Scientist: How does an antibody grip a site where greasy side chains lie among acidic and basic ones? That is the problem posed by this STAS/SEC14 domain-containing protein from Gammaproteobacteria.

The target is: MTIKLESTNEGLAVIRISEKLGKTEFDQTLLECEKMIAEQGKIKILVLTENFSGWGSANNWEDMSFAERNDANVEKIAIVCEPRWEDLIDAFTVKDLRRVTFEYFLPAQEAKARQWLNDPG

The starting antibody Fv is: VH: QVQLVQSGAEVKKPGSSVKVSCRASGGTFGSYYVSWVRQAPGQGLEWMGGIIVVFGIPHYAQKFQGRVTITADASTSTAYMELSSLRSEDTAVYYCARLVRDRRRRSDRRRKSTYYWGQGTLVTVSS VL: AIRMTQSPSSVSASVGDRVTITCRASQSSYFLFAWYQQKPGKAPKLLIYSDTNLESGVPSRFSGSGSGTDFTLTISSLQPEDFATYYCQQEGASSMTFGPGTKVDIK

Predicted structure:
């Protein structure tokens, strides 16, 4: 299991990514987030990484349709990762072209990430 | 100053292919996204597709799916667009536009990213 | 797919006039809006990025406003060099959508 939606409580989606991110599991997790949005409205996302080692091989990583359909219903994304992945994650998410607010946190800063997600602005 | 230099104008016959290159020079920041836009004579701007350079992940406009191939070589700062099965209505100026981040001038909270455009490449498709 | 309209399709105006160009997207998007100027035979030139931010080196007579589906480019005092076609653009991760353009002619 390379990615899992662990919690959907109170409009907060908690996603854990372990080692190498697989495309099939990534897509299934996004569908679960879309279901959460349909049920709860706007959500916040906390991404936790555990020994993250990059992206698995796949021929359809280009699909950004989740972002195109759902970013208006995603208020904030906090990403807990080692700093060396930030530039690659920026590129993968196309962060600089999206309105969704992204923030990076060090592996020891999960509590700070959760606090930031709860801040009103 | 970032400059984008595209390959020269081409005259092509229907049914052939064209490959246009776009090389960046003078950049101080990595390019994460390159977009290809064309403009037929007297017409508006039409997005064809793009690529996330560091991952080699292309995106294609549905109209061009199956006819366009977009690639990049990060080591030479060059992107390529190849359009196959050319028709007369493919006559246009083809532009590359590169998204460039200026990390030196902005904090992470208000990062500036902007597109720099190439000079354009005229492709004429005629019998 | 998001569709863009621009209004007006063309305008003739005098030097010094205030010119307002509007752009409407068919649905709300999280992708940023930009405005471009294009003169005949030239590549498009970025004027406004991220909805309202003025690009470096662009004269302050240009401004962008709006949110949601409705965006506006304003030229507060038209100059002779502002003869051009203006395009709005919604930037997307898997698609980029340009408006059809607004031609501004200087009388």

Colleague: It has to cover hydrophobic surface while giving the nearby charges partners. Every structure and outcome here is a computed prediction, plausible but unverified by measurement. Numbering runs sequentially along each chain rather than by an antibody scheme. I mark binder residues heavy or light; all others are the target's.

Scientist: Does the first step, heavy R101A + heavy S113Y, lose or gain affinity?

Colleague: It is predicted to lose affinity. Heavy Arg101 originally forms salt bridges with Asp90 and Asp96, and heavy Ser113 hydrogen-bonds to Asp96. The variant cannot be placed reliably, so blaming lost charge pairing is only an inference. The start remains our parent sequence.

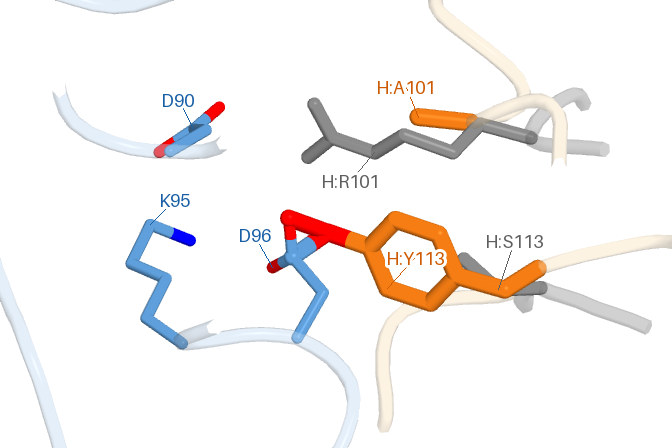
Heavy R101A + heavy S113Y near Asp90, Lys95 and Asp96, with old side chains gray, new ones orange and target residues blue. These views use one predicted model apiece and draw its polar contacts as dashes; some don't hold up in repeat predictions, and the text doesn't count them.

Scientist: Explain what heavy G30V does to binding.

Colleague: It leaves predicted binding about unchanged and is dropped. In CDR-H1, valine reaches Asp87 where glycine has no lasting contact. Packing against Asp90 meanwhile passes from heavy Arg101 to heavy Tyr32, perhaps an even trade.

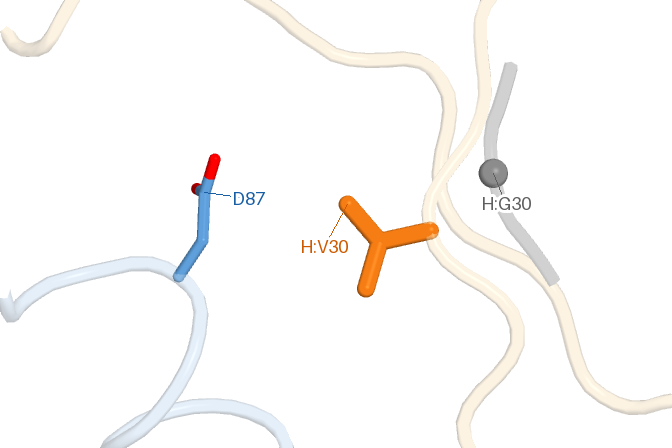
Heavy G30V beside target Asp87.

Scientist: Tighter or looser after heavy S113G + light F31G?

Colleague: Tighter in the model, giving a new parent sequence. Heavy Gly113 gives up serine's hydrogen bond to Asp96, while heavy Lys112 gains packing there. Light Gly31 loses the ring's contact with Arg98 but keeps the backbone hydrogen bond to Arg99. Less bulk may let the loops settle, though neither mutation can be credited alone.

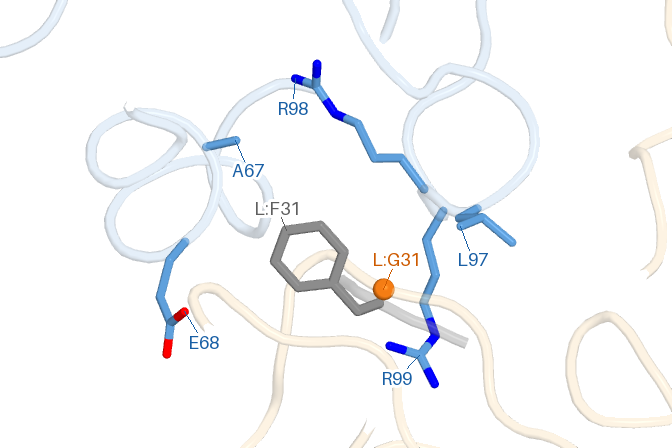
Light F31G with target Ala67, Glu68, Leu97, Arg98 and Arg99.

Scientist: Does heavy Y32H + heavy R101Y leave binding intact?

Colleague: No, it is expected to impair binding. Heavy Tyr32 now lies against Asp90 and Ala91 and hydrogen-bonds to Asp96; histidine holds no consistent contact. Heavy Tyr101 touches Asp90 and Asp96 but cannot replace arginine's salt bridges. Either loss could matter, and neither mutation stays.

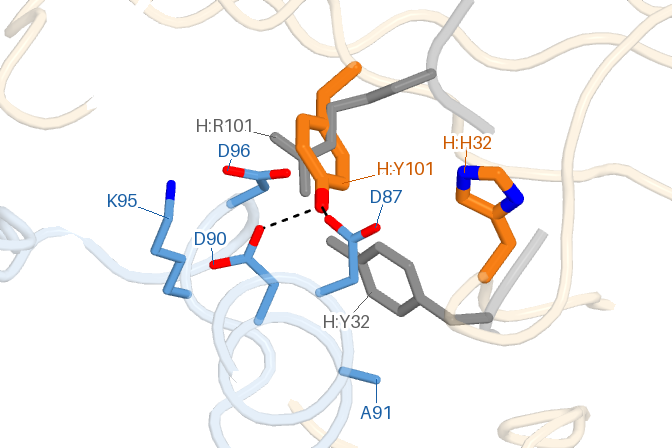
Heavy Y32H + heavy R101Y with target Asp87, Asp90, Ala91, Lys95 and Asp96.

Scientist: Characterise the effect of heavy G113R + light L32V.

Colleague: Neutral: computed binding hardly moves, so the parent sequence stands. Where glycine only grazes Asp96, heavy Arg113 packs against it and hydrogen-bonds to its backbone. Light Val32 keeps leucine's packing along Leu97, Arg98 and Arg99 but loses the backbone hydrogen bond to Leu97. Gains and losses may cancel.

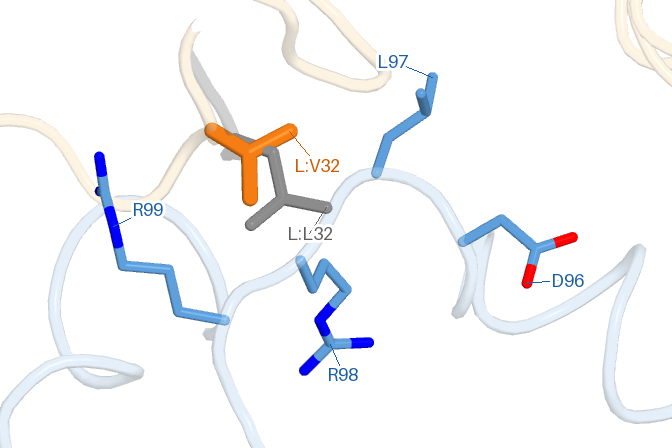
Light L32V beside target Asp96 through Arg99.

Scientist: Choose one label for light L32P: beneficial, detrimental or neutral.

Colleague: Beneficial, by prediction, and it joins the parent sequence. This CDR-L1 proline rests on Leu97 and Arg98, giving up leucine's Arg99 contact and backbone hydrogen bond to Leu97. Elsewhere, heavy Tyr33 gains packing with Leu97, heavy Ile52 with Val94 and heavy Phe55 with Leu88. Proline's restricted backbone may favour a better overall seating.

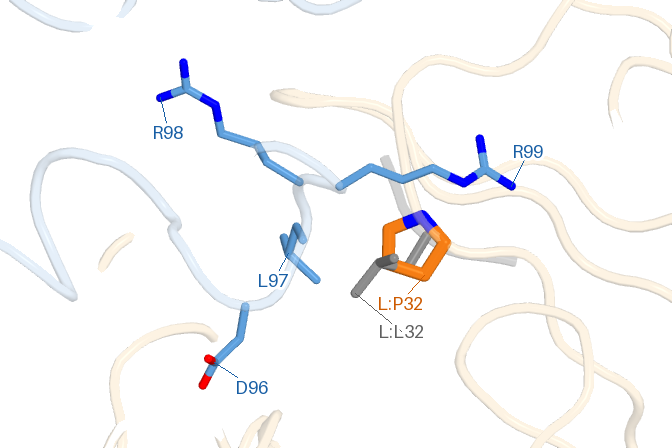
Light L32P beside target Asp96 through Arg99.

Scientist: Does heavy G30V + heavy P58K lose or gain affinity against that parent sequence?

Colleague: Neither is predicted, so both mutations are left behind. Heavy position 30 makes no sustained contact before or after, and heavy Lys58, like proline, merely brushes Glu62. A nearby opposite charge does not guarantee a salt bridge.

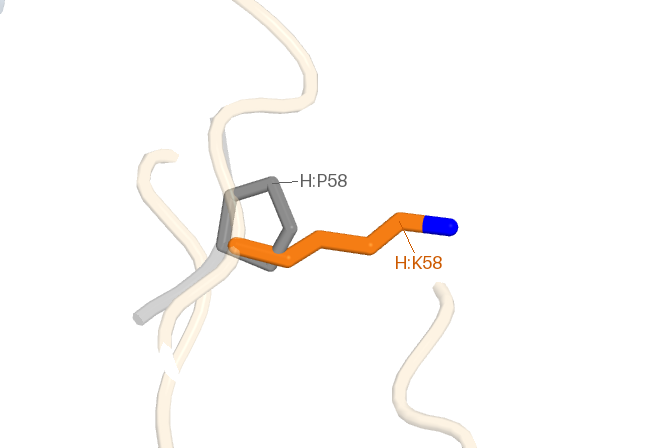
Heavy P58K, with no target residue near enough to draw.

Scientist: What does heavy Y32V + heavy F55L do to binding?

Colleague: It severely impairs modelled binding and is discarded. Heavy Phe55, in CDR-H2, nestles among Trp55, Leu88, Ala91 and Phe92; leucine reaches only the last two. That hydrophobic patch may need a broad ring. Neither residue at heavy position 32 has a stable contact in this comparison, but that mutation could still contribute.

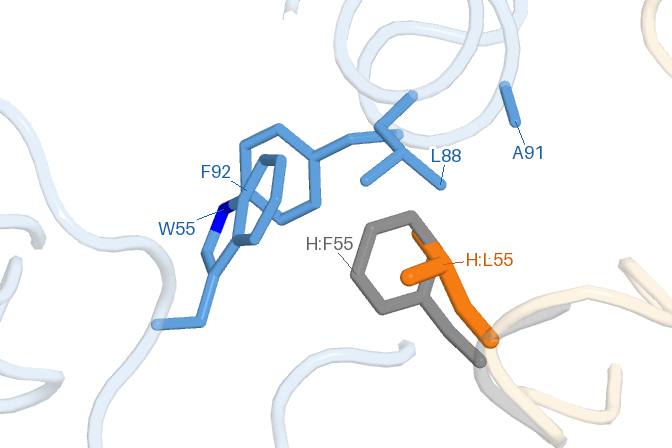
Heavy F55L among target Trp55, Leu88, Ala91 and Phe92.

Scientist: Tighter or looser after light G92W?

Colleague: Looser, the model suggests, so glycine stays. In CDR-L3, it scarcely meets Leu97, whereas tryptophan packs against Glu68. These contacts don't explain the decline.

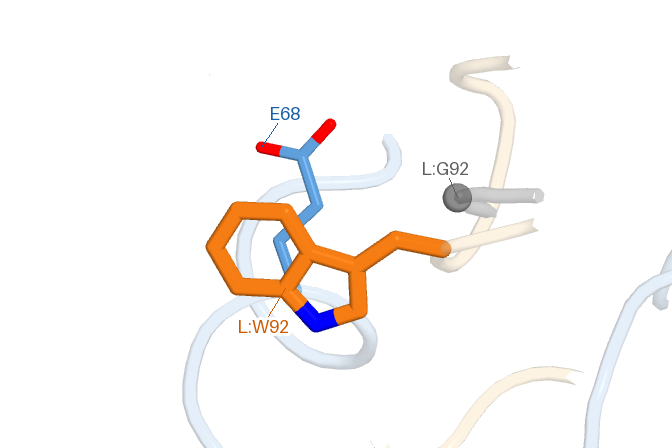
Light G92W beside target Glu68.

Scientist: Does heavy R106E + light D51V leave binding intact?

Colleague: No, predicted binding falls sharply, and the pair is rejected. The parent sequence has salt bridges from heavy Arg106 to Glu86 and from light Asp51 to Arg99. No dependable arrangement emerges for the variant, but reversing one charge and removing the other plausibly spoils both pairings.

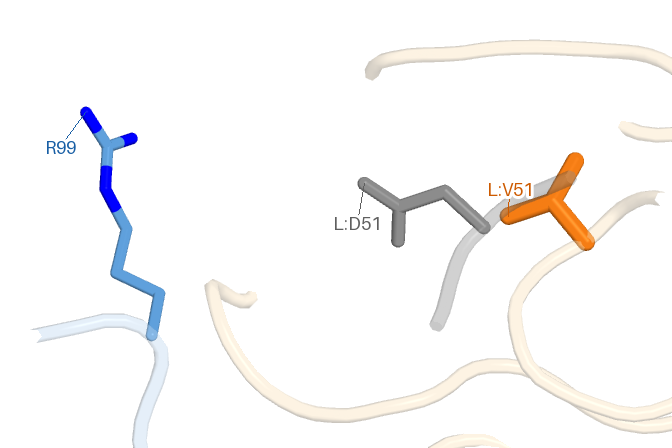
Light D51V beside target Arg99.

Scientist: How would you characterise heavy G30V + heavy Y115F?

Colleague: Favourable: computed binding improves, and both enter the parent sequence. Heavy Val30 just skims Asp87, and heavy Phe115 keeps tyrosine's packing with Leu97. Heavy Tyr32 gains contact with Val94 and hydrogen bonds to Asp96. Shedding a hydroxyl may suit the greasy Leu97, but no step tests that mutation alone.

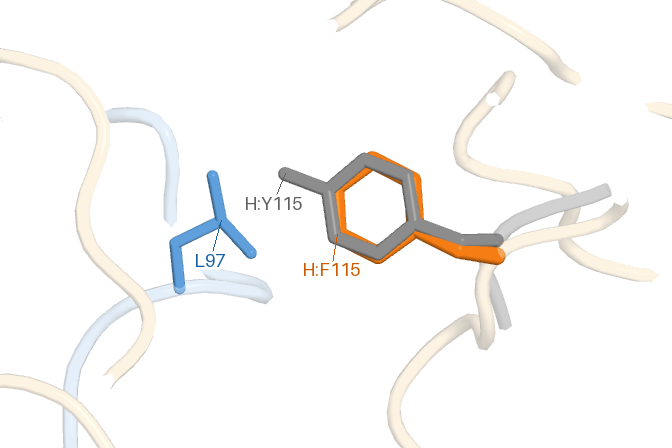
Heavy Y115F beside target Leu97.

Scientist: Is heavy L99R + light P32Q beneficial, detrimental or neutral?

Colleague: Strongly detrimental, as predicted by the model, so neither is kept. Heavy Leu99 and light Pro32 both pack against Leu97 in the parent sequence. Their polar replacements probably suit it poorly, although the variant's placement is too uncertain to show how.

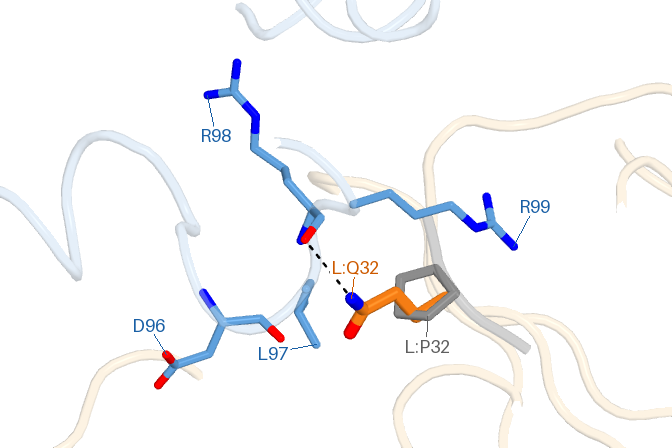
Light P32Q beside target Asp96 through Arg99.

Scientist: Does heavy G113Q lose or gain affinity?

Colleague: It is expected to lose affinity, so glycine remains. Heavy Gly113 now hydrogen-bonds to Asp96 through its backbone; glutamine hardly reaches that residue. Heavy Tyr32 also loses its hold on Val94 and the Asp96 backbone. Glutamine may disturb this network, though size alone is a doubtful explanation, since arginine is tolerated in an earlier pair.

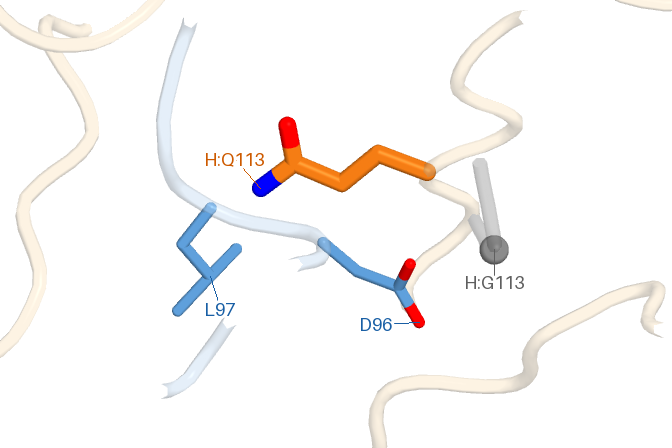
Heavy G113Q beside target Asp96 and Leu97.

Scientist: Explain what heavy R101A + heavy K112Y does.

Colleague: It greatly weakens predicted binding and is set aside. Heavy Ala101 loses the salt bridges to Asp90 and Asp96. Heavy Tyr112 leans on Lys95, without lysine's hydrogen bonds to the Lys95 and Arg98 backbones. Both mutations strip positive charge from CDR-H3 near Asp96, a likely cost.

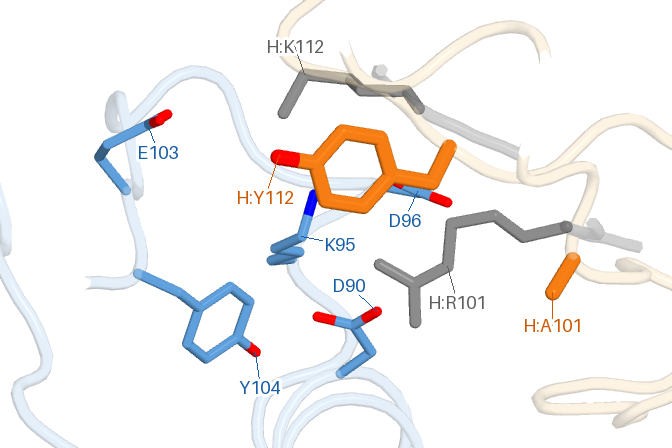
Heavy R101A + heavy K112Y, the old binder overlaid on the new pose, with target Asp90, Lys95, Asp96, Glu103 and Tyr104.

Scientist: Which design is best overall?

Colleague: The one carrying heavy G30V + S113G + Y115F and light F31G + L32P. It is predicted to bind far better than the start, with moderate confidence in its interface.

Its sequence is: VH: QVQLVQSGAEVKKPGSSVKVSCRASGGTFVSYYVSWVRQAPGQGLEWMGGIIVVFGIPHYAQKFQGRVTITADASTSTAYMELSSLRSEDTAVYYCARLVRDRRRRSDRRRKGTFYWGQGTLVTVSS VL: AIRMTQSPSSVSASVGDRVTITCRASQSSYGPFAWYQQKPGKAPKLLIYSDTNLESGVPSRFSGSGSGTDFTLTISSLQPEDFATYYCQQEGASSMTFGPGTKVDIK

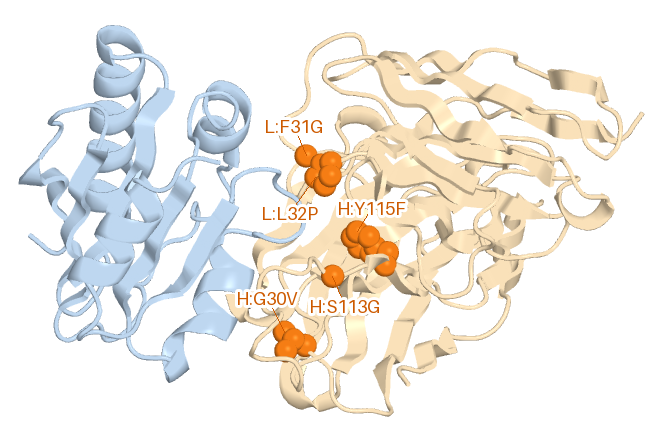
The final complex, with the target pale blue, the binder pale orange and side chains that differ from the start as orange spheres.

Scientist: So what does this target want from a binder?

Colleague: The predictions favour nonpolar side chains around Leu97, supplied by heavy Leu99, heavy Phe115 and light Pro32, and an aromatic heavy Phe55 in the patch by Trp55 and Phe92. They favour matched charges: heavy Arg101 for Asp90 and Asp96, other CDR-H3 arginines for Glu86 and Asp87, and light Asp51 for Arg99. Heavy Tyr32 and heavy Lys112 add hydrogen bonds along the loop from Lys95 to Arg99, as do the backbones of heavy Gly113 and light Gly31.

They disfavour glutamine at heavy 113 and tryptophan at light 92. They also argue against removing those charges, shrinking heavy Phe55 or putting polar replacements at heavy 99 and light 32, though these warnings rest on paired mutations.